User: A phenylalanine sits in a loop just past a helix on this target, a spore protease GPR related protein from Eubacteriales, possibly one domain of it. How does this minibinder meet that ring?

Target: MLQEKKLCFSIESDKPNSAYLLSNEIINMLKDYADINQLVILCIGTDRSTGDCLGPLVGDKLTKNFNLKGVNIYGTLENPVHAKNLDDYIDLIYKRHFDPYILAIDASLGKVENIGKINLYEGPIFPGAGVNKKLSPIGNLSITGIVNMSGFMEYLILQNTRLSLVMKMADVISYSLYLSIKRLSINSSFTLR

Starting binder: MTKEEKLRYLYALGKALTKQYGFILEDLKENAGDPEKQKEYRRKLKIVGRKIEEVQKLIKKYQ

Structure prediction before any mutation:
């Protein structure tokens, strides 16, 4: 049931074809789950700082730009999933969705050389680095974007994060998720290898 | 993940599954007159119950 949190794929957000390459790895991880109707995409963050808006931007792009039917998306700019309501959204997800497979998305801080990388992990996100230290971990699969350097006074770092970087990451992640869902829906034989 | 991180995740997951079990029990009670829904909800309770047991087993392993 529970696997160790494992980095499965890492890619620079400005790499050509990054969304397609990321989608290949997402499909590879999802191949044993043919029922898209039980896939839940949980986008964690707020619009209150550029360092914390990656998740809501992805959710917004998925709901507004790609018109994905039968996909359960939580967390948008209008209705963000953040520290104060995360547990309520987890309860809602488990009320609405039997046996949900949760793909969680959040911004991350990291080493300077890793800024701009998008990471795919098997296992949960541990959200709310910093202020609310006991937020519930969530996700069977997780995507993080490293938006700035980790370190001293991280809430200030989040406020000084470049929006252009976050928007680029959100574009790559949202499009890769779109590609993954479309390709899984069309090519179900891909999941039976 | 560290032992502490594994336990945090397992407690969170166990809490969510326990609440889901309760929601399905309510659905079962509210649909007592529908044989198809009774069969569906009982199947779901078995699956969720097994997952709760697996979570509890893992919690004991990492304590």
């Amino acid at each position: 049931m529970l696997q160790e949190k494992k980095l499965c794929f890492s890619i620079e957000s400005d790499k050509p074809n990054s969304a397609y390459l990321l989608s290949n790895e997402i499909i590879n991880m999802l191949k044993d789950y043919a029922d898209i109707n039980q896939l839940v995409i949980l986008c964690i963050g707020t619009d209150r700082s550029t360092g914390d808006c990656l998740g809501p931007l992805v959710g917004d792009k998925l709901t507004k730009n790609f018109n994905l039917k039968g996909v359960n998306i939580y967390g948008t700019l209008e209705n963000p999933v953040h520290a104060k309501n995360l547990d309520d959204y987890i309860d809602l997800i488990y009320k609405r969705h039997f046996d949900p497979y949760i793909l969680a998305i959040d911004a991350s801080l990291g080493k300077v050389e890793n800024i701009g990388k998008i990471n795919l992990y098997e296992g949960p996100i541990f959200p709310g680095a910093g202020v609310n230290k006991k937020l519930s971990p969530i996700g069977n699969l997780s995507i993080t974007g490293i938006v700035n350097m980790s370190g001293f006074m991280e809430y200030l770092i989040l406020q000084n994060t470049r929006l252009s970087l976050v928007m680029k990451m959100a574009d790559v992640i949202s499009y890769s998720l779109y590609l993954s869902i479309k390709r899984l829906s069309i090519n179900s034989s891909f999941t039976l290898r | 993940m560290t032992k502490e991180e594994k336990l945090r995740y397992l407690y969170a997951l166990g809490k969510a599954l326990t609440k889901q079990y309760g929601f399905i029990l309510e659905d079962l009670k509210e649909n007592a007159g529908d044989p198809e829904k009774q069969k569906e909800y009982r199947r779901k309770l078995k699956i969720v119950g097994r997952k709760i047991e697996e979570v509890q087993k893992l919690i004991k392993k990492y304590q």

Reply: It surrounds the ring, target F98, with I24 from its first helix and K44, I47 and V48 from its second. The first helix also runs past target D91, Y94 and K95 and the loops bearing P124, F126 and P137. All structures and outcomes here are computed, and no experiment backs them.

User: Taking the starting design as the current lead, what does R8S + K19D do?

Reply: Binder R8 hydrogen-bonds to the backbone of target L135 and rests on P137, while binder K19 forms a salt bridge with target D91. Predicted affinity falls sharply, and the model finds no reliable pose. Serine probably lacks arginine's reach, and aspartate would face a like charge, but either could be responsible.

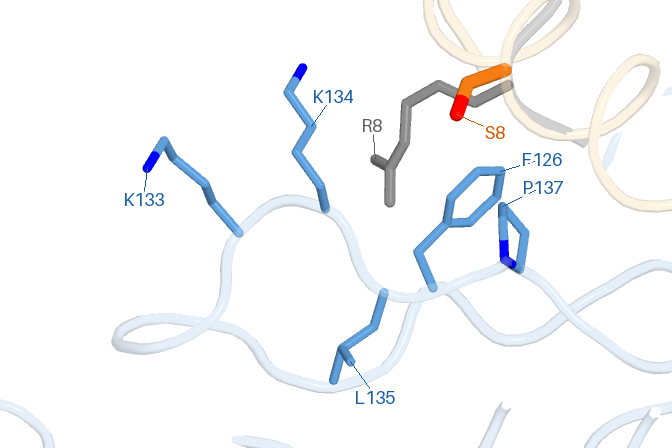
R8S on the earlier design's pose near target L135 and P137, with the old side chain gray, the new one orange and target residues blue. Each close-up shows one of several predicted models, with close polar atoms joined by dashes; the description keeps to bonds found in a majority of the models.

User: What about K44L + K51L?

Reply: Binder K44 lies against target F98, and K51 touches target M1 and pairs with D99. The variant is strongly disfavored by the calculation, with no dependable placement. Leucine could suit an aromatic neighbor, but it cannot make a salt bridge, which may be part of the cost.

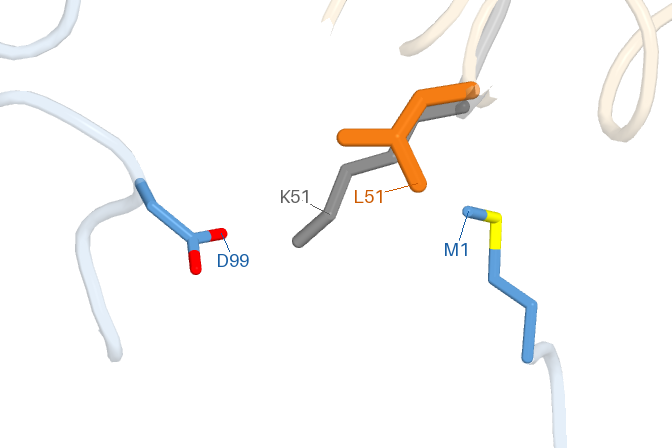
K51L on the earlier design's pose, with target M1 and D99.

User: How does K6E + Y9M fare?

Reply: Binder K6 makes a salt bridge with target E4, and Y9 nestles among target L2, P124 and P137. This is expected to be a much weaker binder, and its position is uncertain. Plausibly, glutamate repels E4 and methionine misses the flat contact that a ring offers prolines.

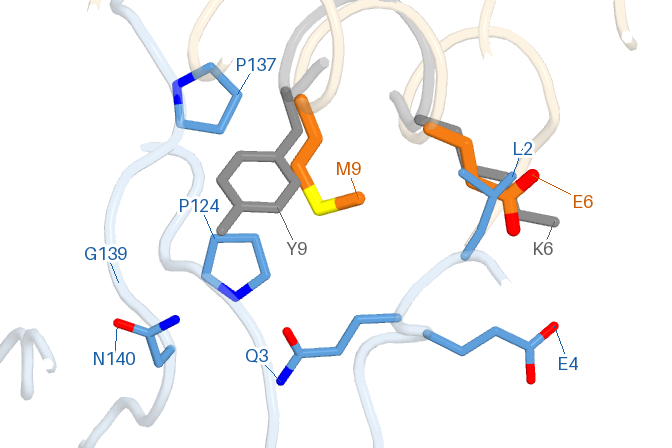
Y9M and K6E, with target L2, E4, P124 and P137.

User: And E5L + K44V?

Reply: Binder E5 leans on target F126, and K44 on target F98. By the model, the variant is far less likely to bind, and no clear pose emerges. The contacts don't explain this, since both mutations put hydrophobic groups beside aromatic rings.

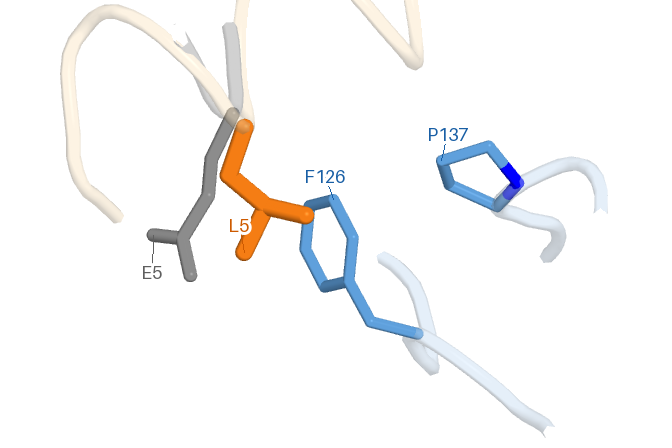
E5L on the earlier design's pose, with target F126 and P137.

User: What happens with E5M + A16M?

Reply: Besides E5 on target F126, this changes binder A16, whose methyl group meets target Y94. Predicted affinity decreases, and the model cannot place the binder with confidence. Methionine may be too large for the space at Y94, though E5M could also contribute.

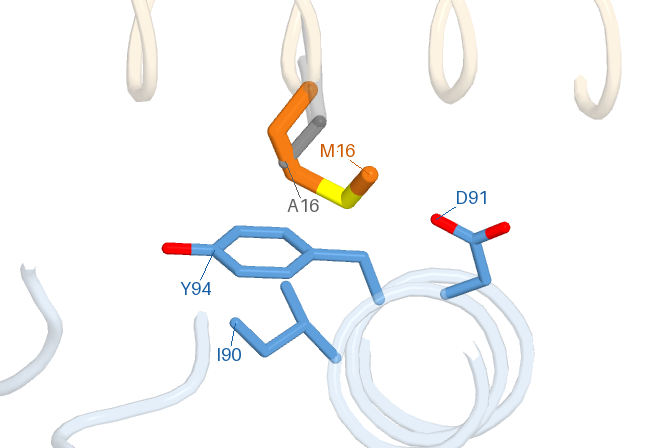
A16M, with target I90, D91 and Y94.

User: What does R43Y + K44L give?

Reply: Binder R43 has no lasting contact with the target, while K44 flanks target F98. The calculation disfavors the pair heavily and settles on no pose. Every variant so far that replaces K44 fares badly, which suggests the lysine matters, but it always changes alongside another residue.

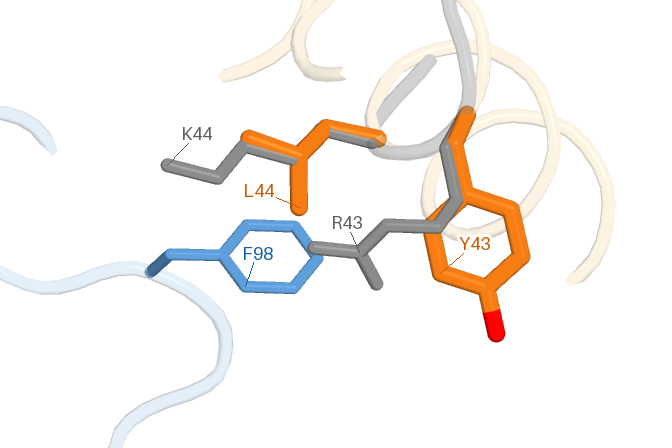
K44L and R43Y on the earlier design's pose, with target F98.

User: How about A12H + F23Y?

Reply: Binder A12 touches target S136, and F23 lies on target K95. Predicted affinity rises, making this the current lead. H12 hydrogen-bonds to S136 and reaches P137, while Y23 covers Y94 as well as K95. Elsewhere, binder Q20 gains a hydrogen bond to the backbone of target D99, and K51 packs against that aspartate. Histidine's polar ring seems suited to a serine beside a proline, though the credit cannot be divided between the mutations.

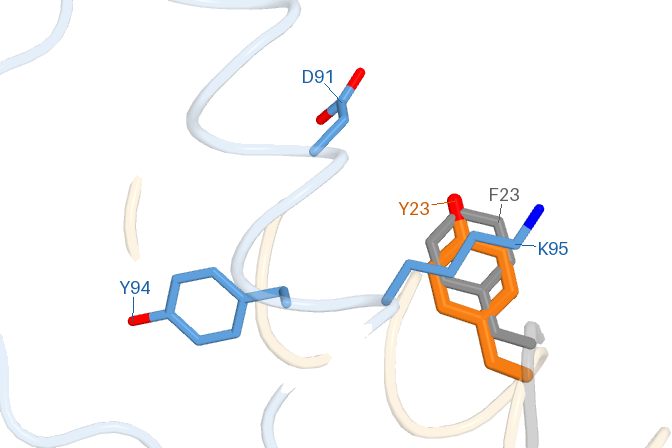
F23Y, with target D91, Y94 and K95.

User: From there, what does A16S + Y23W do?

Reply: Both binder residues touch target Y94, and Y23 also meets K95. The result is expected to be a stronger binder and becomes the current lead. S16 stays against Y94, and W23 spans target D91, Y94 and K95. The broader ring probably covers more of the helix face while serine remains small enough to fit, but neither is tested alone.

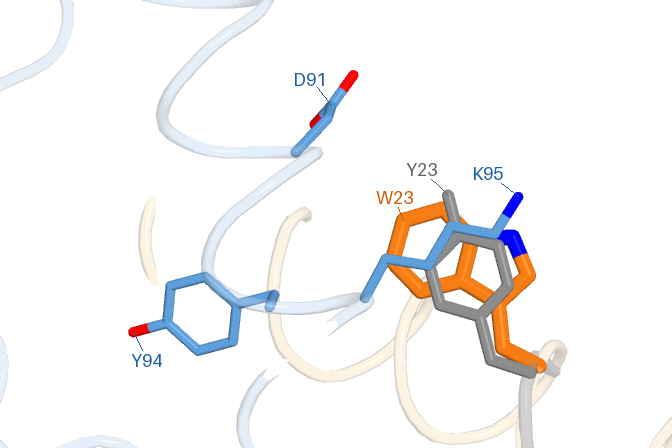
Y23W, with target D91, Y94 and K95.

User: What about R8W + I47V?

Reply: In the current lead, binder R8 hydrogen-bonds to the backbone of target K133 and L135 and touches P137. Binder I47 sits against target F98. Predicted affinity is essentially unchanged, so the lead stays. W8 lies on target F126, K134 and P137, and V47 still reaches F98. The added packing may offset the lost hydrogen bonds.

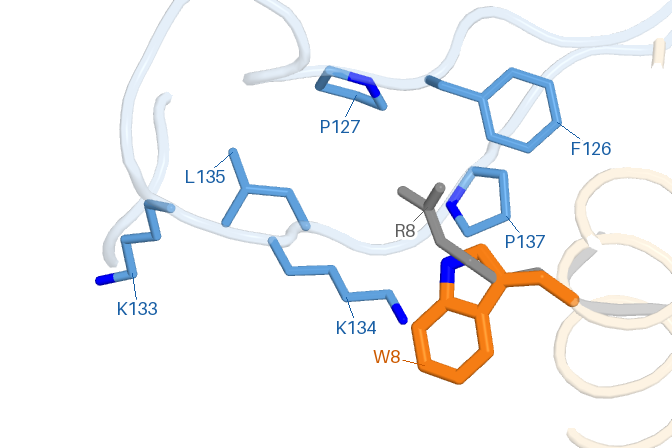
R8W, with target F126, K134 and P137.

User: And R8E + L10I?

Reply: R8 has the same hold on the target loop, and binder L10 touches target L2. This variant is less likely to bind, by the model. E8 keeps only the P137 contact, while I10 still meets L2. Glutamate cannot donate hydrogen bonds to backbone carbonyls, a likely cost, although isoleucine's different shape may matter too.

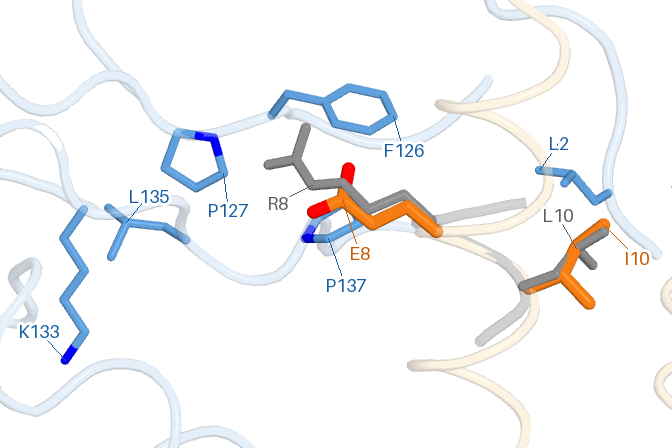
R8E and L10I, with target L2, K133, L135 and P137.

User: How does R8W + I47K compare?

Reply: Again the starting points are R8 on the target loop around L135 and I47 on target F98. Predicted affinity falls. W8 packs as it did earlier and also hydrogen-bonds to the L135 backbone. K47 touches F98 and forms a salt bridge with target D99, but binder Q20 loses its hydrogen bond to D99 and K51 loses its packing there. Since R8W with valine at 47 holds level, the lysine is the likely cause. Its new salt bridge appears to come at its neighbors' expense.

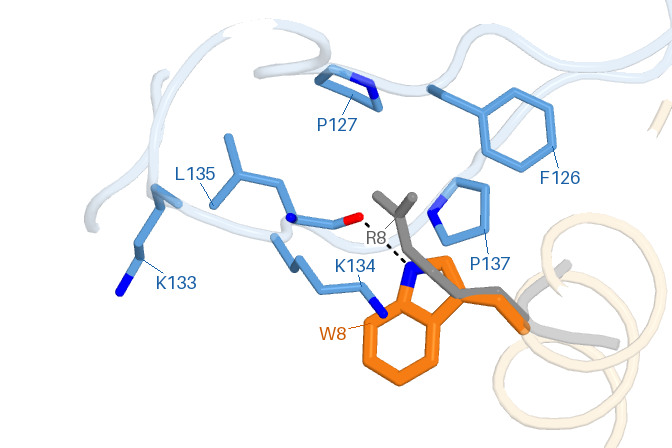
R8W, with target F126, K134, L135 and P137.

User: What comes of L13A + E54M?

Reply: Binder L13 and E54 both touch the target's M1 in the current lead. The calculation strongly disfavors the variant and yields no trustworthy pose. Alanine may leave a gap beside that methionine or loosen the packing between the binder's helices. The share due to E54M is unknown.

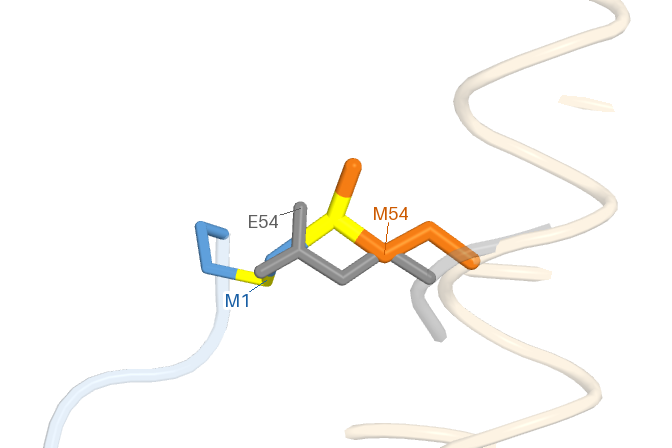
E54M, with target M1.

User: What about M1K + Y9Q?

Reply: The binder's own M1 rests on target E4, K5, P124 and F126, and Y9 on target L2, P124 and P137. Predicted affinity decreases steeply, leaving the pose unresolved. Both mutations bring polar groups to a largely hydrophobic patch, which probably makes it less rewarding to bury.

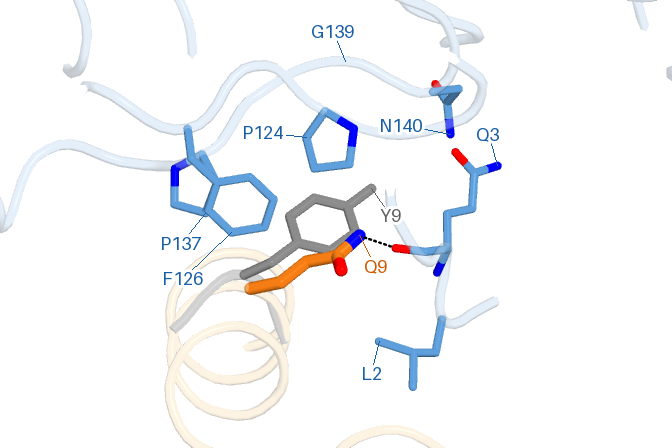
Y9Q, with target L2, P124, F126 and P137.

User: And S16I + W23E?

Reply: Binder S16 meets target Y94, and W23 stretches across target D91, Y94 and K95. A far weaker binder is expected, with no convincing placement. Branched isoleucine may crowd Y94, as methionine may have done. Glutamate could pair with K95, but it gives up the ring and brings a negative charge near D91.

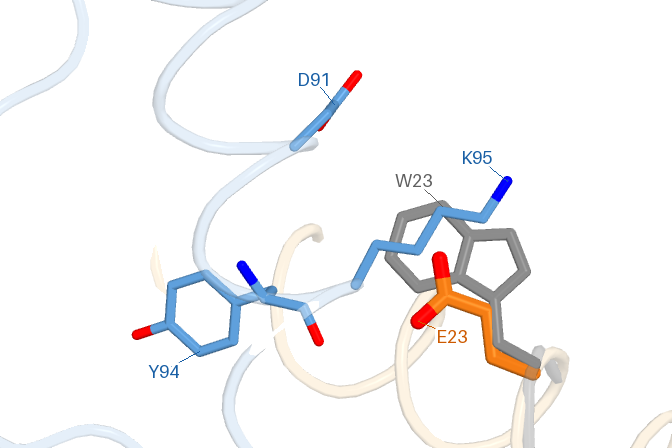
W23E on the earlier design's pose, with target D91, Y94 and K95.

User: What does T18S + V48I do?

Reply: Binder T18 makes no consistent target contact, and V48 touches target F98. The pair is favored by the calculation and becomes the current lead. I48 reaches both F98 and D99, S18 stays off the interface, and binder R8 gains a contact with target K134. Isoleucine's extra carbon plausibly fills space beside the ring, though an indirect effect of S18 cannot be excluded.

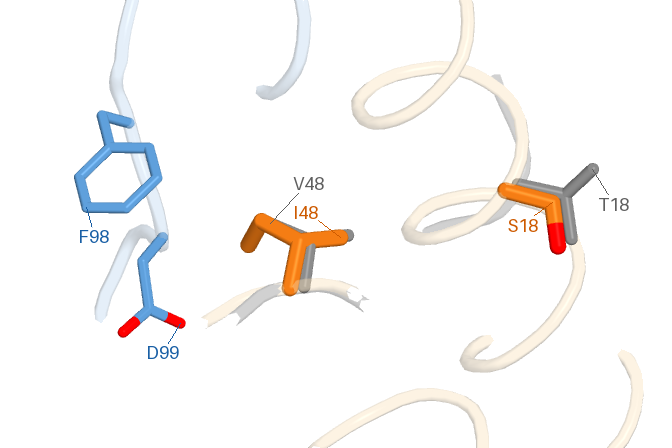
V48I and T18S, with target F98 and D99.

User: How does R8Y + W23V fare?

Reply: Binder R8 now lies along target F126, K134 and P137 and hydrogen-bonds to the L135 backbone. W23 still covers target D91, Y94 and K95. By the model, binding becomes much less likely. Y8 touches only P137, V23 has no stable target contact, and binder Y9 loses a hydrogen bond that the current lead makes to the backbone of target G139. Valine seems too short to reach the helix, and tyrosine apparently fits the loop less well than arginine or tryptophan.

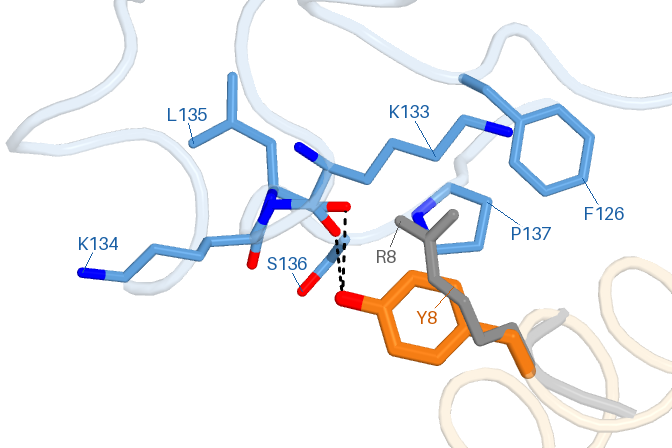
R8Y, with target F126, K134, L135 and P137.

User: And K6H + Y9H?

Reply: Binder K6 pairs with target E4, while Y9 contacts target L2, P124 and P137 and bonds to the G139 backbone. Predicted affinity decreases, so the current lead stands. H6 only grazes target Q3, and H9 keeps the prolines but loses L2 and G139. Histidine is shorter than either original residue and mostly uncharged, which probably accounts for the missing contacts.

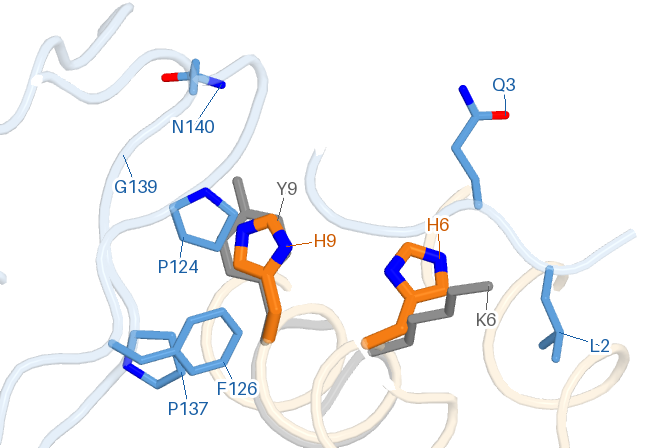
Y9H and K6H, with target L2, Q3, P124, P137 and G139.

User: Which design comes out best overall?

Reply: The one carrying A12H + A16S + T18S + F23W + V48I. It is expected to be a much stronger binder than the starting design, and its modelled interface is confident.

Final binder: MTKEEKLRYLYHLGKSLSKQYGWILEDLKENAGDPEKQKEYRRKLKIIGRKIEEVQKLIKKYQ

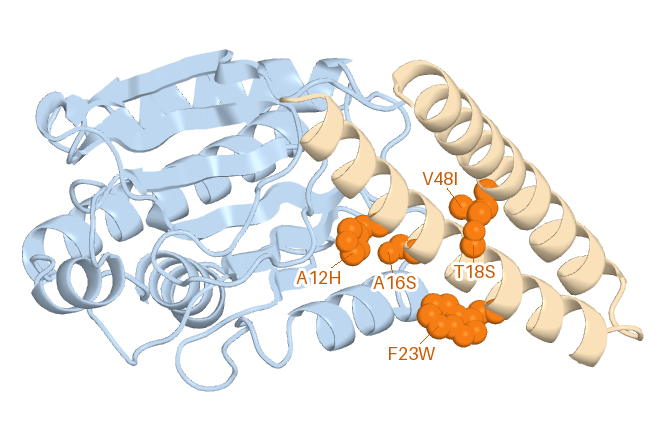
The whole final complex, with the target pale blue, the binder pale orange and side chains that differ from the start as orange spheres.

User: So what does this target want from a binder?

Reply: Mutations come in pairs, so preferences at single positions are inferences. Against the target helix, the predictions favor a broad aromatic at binder position 23, with tryptophan in the best design, a small residue at 16, and K19 opposite D91. Around target F98 and D99, they favor hydrophobic side chains at 47 and 48, lysines at 44 and 51, and an undisturbed Q20 bonding to the backbone.

On the target's proline-bearing loops, they favor binder M1 and Y9 for packing, H12 for bonding to S136, and a long hydrogen-bond donor at 8, where tryptophan seems able to stand in for arginine. Near the target's N-terminus, they favor keeping binder K6 opposite E4, and L13 and E54 beside the target's M1.

The calculations disfavor variants that put acids opposite the target's acids, replace the rings at 9 or 23 with smaller or nonaromatic side chains, add bulk at 16, or put lysine at 47. Swapping binder E5 or K44 for a hydrophobic residue also looks unpromising, even though each sits beside a phenylalanine.